The surface this nanobody covers runs from a short strand into a loop, with helices on either side, and mixes hydrophobic side chains with polar and charged ones. It belongs to an Immunity 35 domain-containing protein from Flavobacteriales.

Target sequence: MLTDKEMLEIAERFIRRVVDKSIEPMLYDNIIKKPYGNIYSFNSKESILTGNFNKSLVGNAPFLVEKETGRVVGFGTSGSLEDYLEAYENGTFTSALDTYWYPDEDRFDYK

Starting nanobody: EVQLLESGGGEVQPGGSLRLSCAASGFTISDYNMHWYRQAPGKQREWVSTISLSGTTYYAESVKGRFTISRDNAKNTLYLQMSSLRAEDTAVYYCARINHFNPAASVWGQGTLVTVKP

Here is the predicted structure of the unmutated complex.
């Protein structure tokens, strides 16, 4: 079982892994904590610190770091976070709407 | 109740140093991105420095290399170490916890005045 600090470290690696290298990403400090893991949101550093909406990222969906494994679950942007979390919790989450990242292997997968 | 209280401001000669403190109560500072802002007379409040919840530090270009943000989690206190102070650093300095999704929920201190005299 990962600690909040360990999950945060994975979240920091994830946003730097998926954002274009010319842009510095930053996590919002609005973290949703669940028994199964923590959900993070992010944007560009400049958007967050200066309020410059012209620097806001596009397609930067919230993501879950699973507490047991550290696997990252990327949620989609076409539905609400509430709907994605409900599907995750009920086991109805579809591979077409999610992407898994395995931090130990630096590997993306659809399962 | 969530509160922030700045201290450590004062008068200093150009090239001098000051350390500002921001005591937080009602929340744990290491759970949040914590910020310093400043406002010079007649000017807009401007961002100075940030320490993220992961411990990464960021600086406005005008203070980079001269100011150092830090925190002491055991004392629940944010710091700004200022060195090589210049006249343009004269301002009221504020610490803040910013809520980007609900700005009215942001927490600001009352500020501490730093005056750099010629």
């Amino acid at each position: 079982m990962l600690t909040d600090k360990e999950m945060l470290e994975i979240a920091e690696r994830f946003i730097r892994r998926v954002v274009d290298k010319s842009i510095e990403p930053m996590l919002y400090d609005n973290i949703i904590k669940k028994p199964y893991g923590n959900i993070y949101s992010f944007n560009s550093k400049e958007s967050i610190l200066t309020g410059n909406f012209n620097k806001s990222l596009v397609g930067n969906a919230p993501f879950l770091v699973e507490k047991e494994t550290g696997r990252v679950v990327g949620f989609g942007t076409s539905g609400s976070l509430e709907d994605y979390l409900e599907a995750y919790e009920n086991g109805t989450f579809t591979s077409a709407l999610d992407t898994y990242w395995y931090p130990d292997e630096d590997r993306f997968d659809y399962k | 109740e969530v509160q922030l209280l700045e201290s450590g401001g004062g008068e200093v000669q150009p090239g001098g140093s000051l350390r500002l403190s921001c005591a937080a109560s009602g929340f744990t500072i290491s759970d949040y991105n914590m910020h310093w802002y400043r406002q010079a007379p007649g000017k807009q409040r401007e961002w100075v420095s940030t320490i993220s919840l992961s411990g990464t530090t960021y600086y406005a270009e005008s203070v980079k290399g001269r100011f150092t943000i830090s925190r002491d989690n055991a004392k629940n206190t944010l710091y700004l170490q200022m060195s090589s102070l210049r006249a343009e650093d004269t301002a009221v300095y504020y610490c803040a916890r910013i809520n980007h999704f609900n700005p009215a929920a942001s927490v600001w201190g009352q500020g501490t005045l730093v005056t750099v005299k010629p």

Every structure and binding effect described here is computed, not measured. Numbering is sequential along each chain and follows no antibody scheme. All mutations are in the binder, and each variant is compared with its parent, the best design so far.

Q: H35 in CDR1 only grazes target L49. Should H35->W be considered a downgrade?

A: No, it is a large predicted upgrade and becomes the parent. W35 rests against target I48 and L49, although binder N33 loses target M26. The broad indole probably covers a hydrophobic patch that histidine hardly reaches.

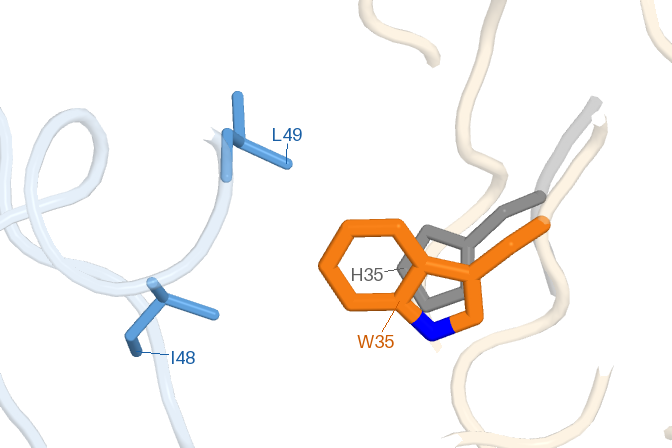
H35->W beside target I48 and L49, with the old side chain gray, the new one orange and target residues blue. In every panel, a dashed line is a polar contact in that particular model; some don't hold up in repeat predictions, and the text doesn't count them.

Q: Y58 in CDR2 lies against target M26, K45 and L49. Would Y58->H loosen the binder's grip?

A: Yes, the modelled grip loosens greatly. H58 keeps K45 and L49 but loses M26, and binder S54 loses target L8. The smaller, more polar ring seems unable to span this patch.

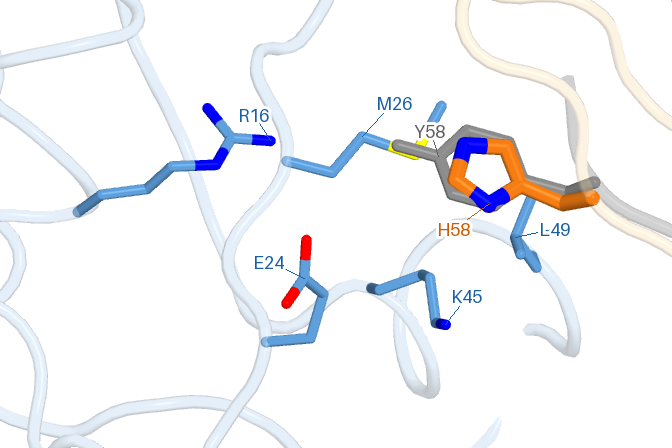
Y58->H with target M26, K45 and L49.

Q: In CDR3, H100 touches target Y28 and I48 and hydrogen-bonds to the I48 backbone, while F101 meets target Y28 and N30. Is H100->M with F101->N a help, a hindrance or neither?

A: A major predicted hindrance. No reliable binding pose emerges. Removing both rings from around Y28 may be responsible, but the two effects cannot be separated.

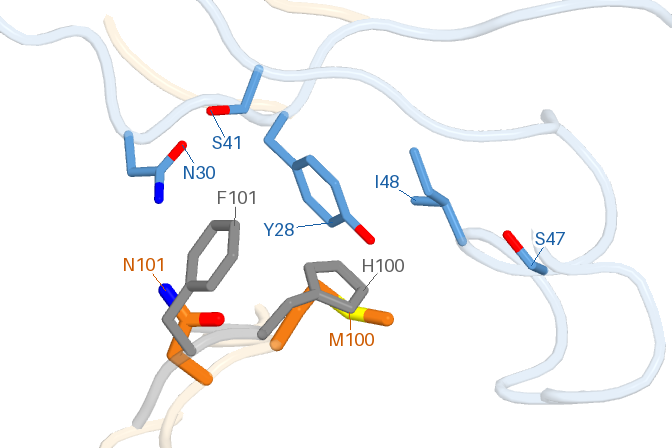
H100->M and F101->N with target Y28, N30 and I48.

Q: In CDR2, T50 contacts target L49 and S52 brushes target M26. Should I worry about T50->V with S52->Y?

A: Yes, binding is predicted to worsen sharply, and the binder's placement becomes uncertain. Tyrosine may crowd the interface, or the threonine hydroxyl may be missed.

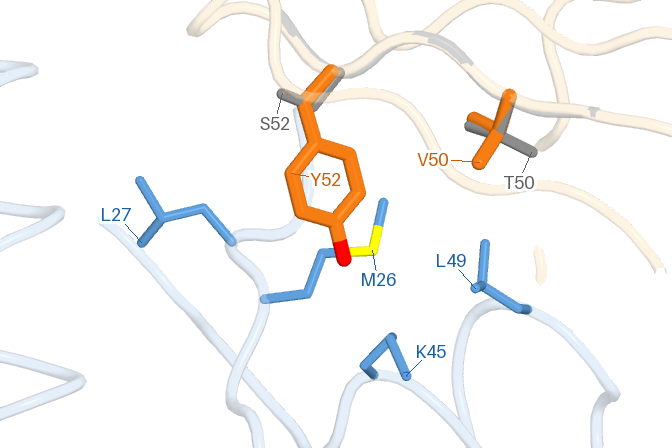
T50->V and S52->Y laid onto the parent's pose, near target M26 and L49.

Q: W35 contacts target I48 and L49, and L53 in CDR2 contacts target L8 and D29. Statement: W35->H with L53->I impairs recognition. True?

A: True, predicted recognition suffers badly. I53 keeps leucine's partners and binder N33 regains target M26, but H35 only skims L49. Since this undoes the earlier gain, losing tryptophan is the likely cause.

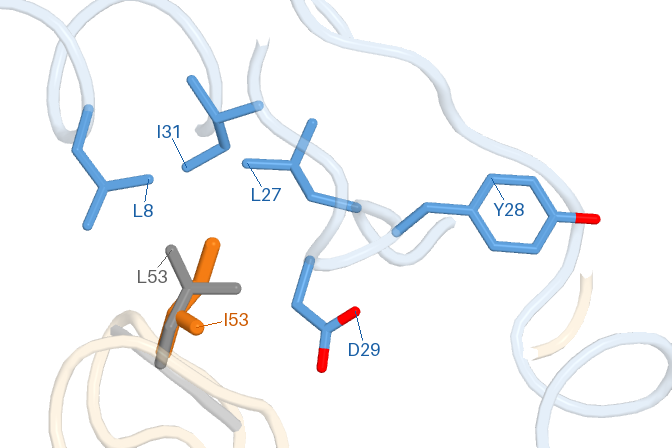
L53->I with target L8 and D29.

Q: N99 in CDR3 lightly touches target N30, and F101 sits against target Y28 and N30. Is N99->S with F101->M a downgrade?

A: Yes, a steep predicted downgrade. S99 has no lasting contact, and M101 leaves Y28 and scarcely reaches N30, though binder N33 recovers target M26. The lost aromatic packing may matter, but neither mutation is tested alone.

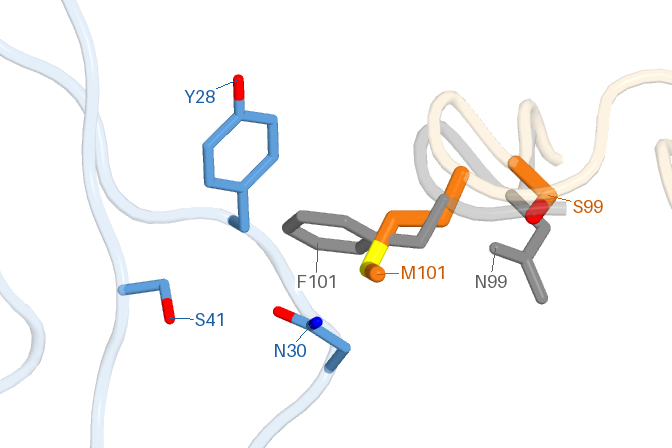
N99->S and F101->M with target Y28 and N30.

Q: N33 in CDR1 hydrogen-bonds to the target L27 backbone and touches target D29, which it also bonds through its own backbone. A104 in CDR3 has no stable contact. Would N33->H with A104->S lose grip?

A: No, the predicted grip tightens, and both mutations carry forward. H33 keeps those interactions and adds target M26, while S104 stays out of contact. The ring's extra packing is a plausible cause, though an indirect contribution from serine remains possible.

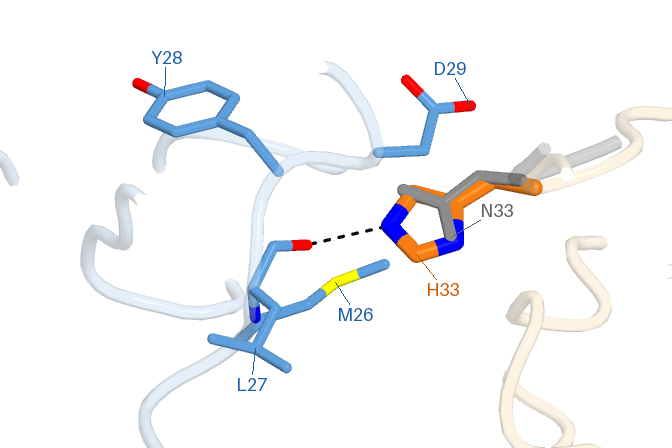
N33->H with target M26, L27 and D29.

Q: T50 touches target L49, and in this parent N99 hydrogen-bonds to target N30. What is the verdict on T50->N with N99->R?

A: A severe hindrance in the prediction, leaving no trustworthy pose. Asparagine may suit the leucine poorly, and arginine may be too long to preserve the bond to N30.

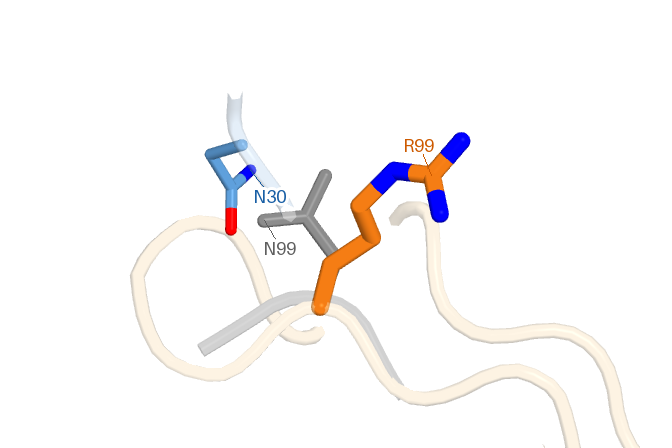
N99->R laid onto the parent's pose, near target N30.

Q: H33 engages target M26, D29 and the L27 backbone. Is H33->D cause for concern?

A: Yes, predicted binding is far worse, with no dependable pose. Aspartate would put a negative charge beside D29 and remove the ring from M26, both probably unfavorable.

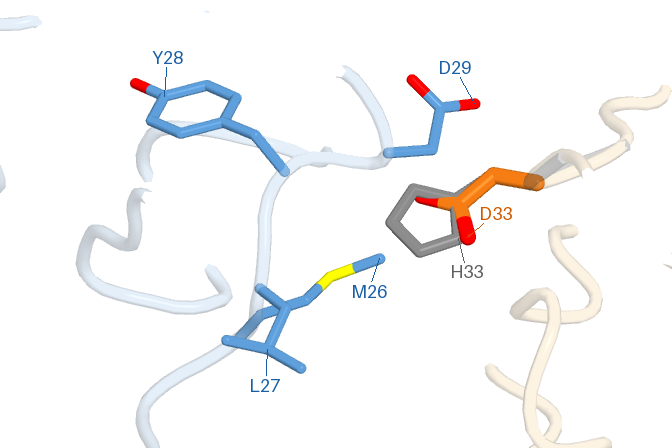
H33->D laid onto the parent's pose, near target M26, L27 and D29.

Q: A105 in CDR3 makes no persistent target contact. Statement: A105->S impairs recognition. True?

A: Not true; computed recognition holds about steady. Serine also stays clear of the target, which probably explains the indifference. The parent is retained.

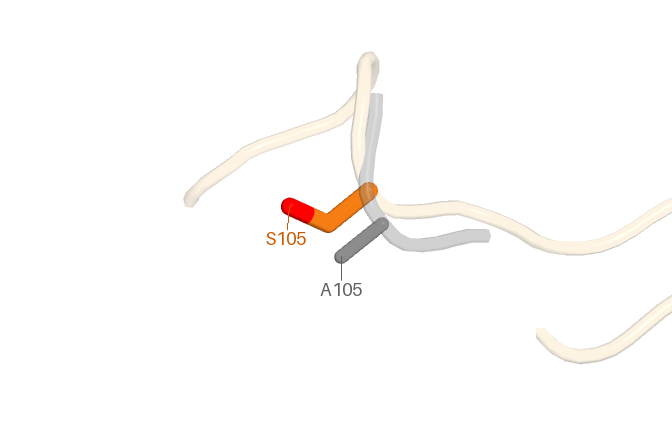
A105->S, with no target residue close enough to draw.

Q: S54 in CDR2 touches and hydrogen-bonds to target E12, while H100 contacts target Y28 and bonds to the target I48 backbone. Should S54->T with H100->F count as a downgrade?

A: Yes, a predicted downgrade. T54 contacts target L8 and E12, and F100 contacts Y28 and I48, but both hydrogen bonds disappear. Added packing apparently fails to repay that loss.

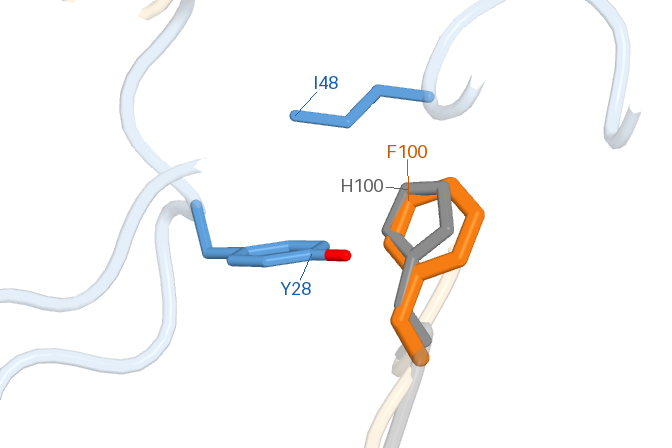
H100->F with target Y28 and I48.

Q: L53 now leans on target L8 alone. Would L53->M weaken the grip?

A: No, the modelled grip is about the same, and the parent stays. M53 reaches target D29 and I31 as well as L8. The cost of ordering a flexible side chain may offset the wider contact.

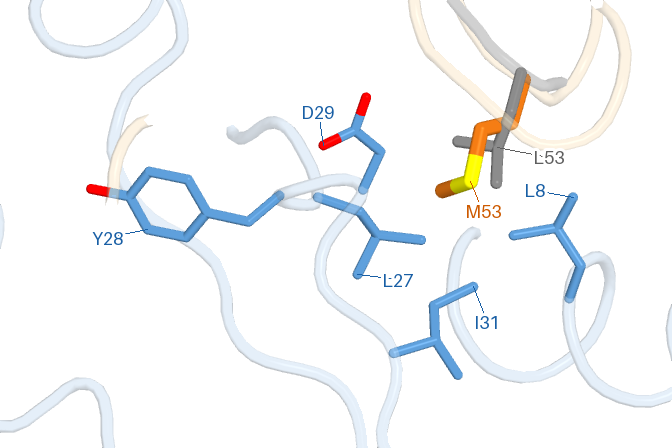
L53->M with target L8, D29 and I31.

Q: H33 sits against target M26 and D29 and bonds to the target L27 backbone. Does H33->R help, hinder or do neither?

A: It greatly hinders predicted binding, and no convincing pose is found. Although its charge complements D29, arginine is probably too long to reproduce histidine's close fit.

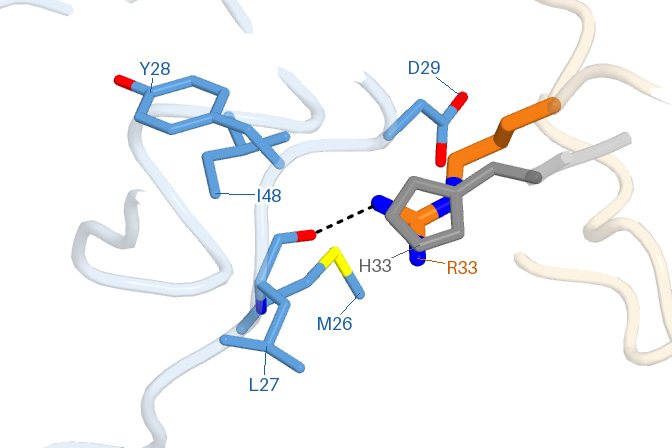
H33->R laid onto the parent's pose, near target M26, L27 and D29.

Q: Y58 spans target M26, K45 and L49. Should I be uneasy about Y58->R?

A: Yes, binding is expected to fall steeply, and the pose is unresolved. As with histidine here, losing tyrosine's broad ring probably hurts, and arginine may also repel K45.

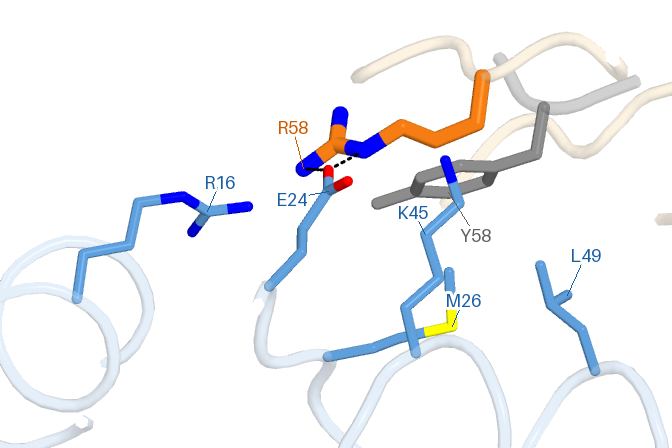
Y58->R with target R16, E24, M26, K45 and L49.

Q: N99 hydrogen-bonds to target N30, while A105 has no regular partner. Statement: N99->D with A105->S impairs recognition. True?

A: Not true; predicted recognition improves, and this variant becomes the parent. D99 keeps the bond and S105 remains out of contact. Because A105->S alone is neutral, aspartate probably drives the gain. It may accept a stronger hydrogen bond, but the unchanged contacts do not settle this.

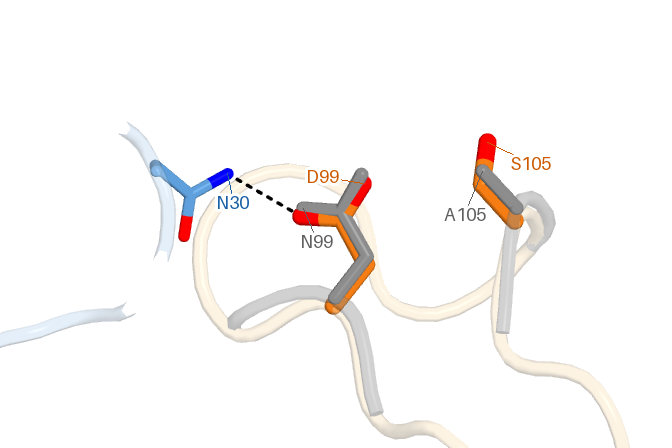
N99->D and A105->S with target N30.

Q: H33 holds target M26, L27 and D29, and T50 meets target L49. Is H33->Q with T50->S a step down from the parent?

A: Yes, a large predicted step down, without a credible pose. Flexible glutamine may replace the ring poorly, and serine lacks a methyl group to offer L49. Either could contribute.

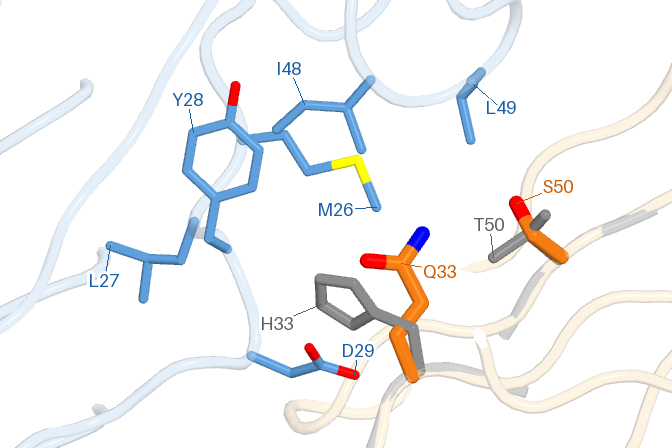
H33->Q and T50->S laid onto the parent's pose, near target M26, D29 and L49.

Q: Y32 in CDR1 rests on target D29, and T50 on target L49. Would Y32->R with T50->S lose grip?

A: Yes, the computed grip loosens. R32 keeps contact with D29 and adds a salt bridge, binder W35 gains a hydrogen bond to the L49 backbone, and binder W47 meets the target's own T50. However, S50 hardly reaches L49, and binder S54 loses its packing against target E12. The lost packing may outweigh the gains, though the blame cannot be assigned to one mutation.

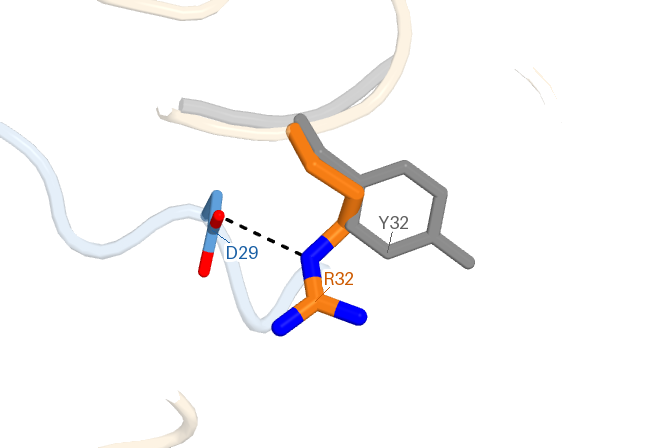
Y32->R with target D29.

The best design overall carries N33->H, H35->W, N99->D, A104->S and A105->S, and is predicted to bind far better than the starting nanobody.

Final sequence: EVQLLESGGGEVQPGGSLRLSCAASGFTISDYHMWWYRQAPGKQREWVSTISLSGTTYYAESVKGRFTISRDNAKNTLYLQMSSLRAEDTAVYYCARIDHFNPSSSVWGQGTLVTVKP

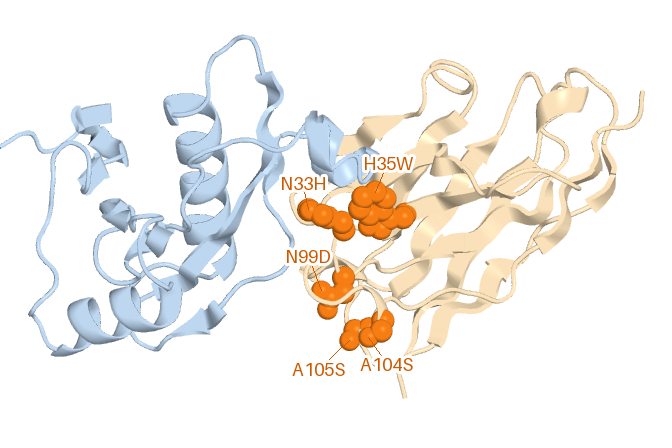
The final complex, with the target pale blue, the binder pale orange and side chains that differ from the start as orange spheres.

The predictions favor a binder that covers the target's hydrophobic I48, L49 and M26 with large rings. Binder W35 supplies the clearest gain, Y58 resists both replacements tried, and T50 and framework W47 complete the packing around target L49.

Along the target's strand and loop, they favor histidine at binder position 33, which combines packing with backbone hydrogen bonding, and a short acceptor such as aspartate at 99 facing target N30. They also favor keeping the rings of binder H100 and F101 on target Y28, Y32 on target D29, and the hydrogen bonds from S54 to target E12 and from H100 to target I48. Binder position 53 tolerates methionine, and 105 tolerates serine.

The changes to avoid, by these predictions, are aspartate or arginine at 33, smaller rings at 35 or 58, arginine at 58, and trading hydrogen bonds for extra packing. Binder T50 is best left alone too, since every variant altering it fares worse, although always alongside a second mutation.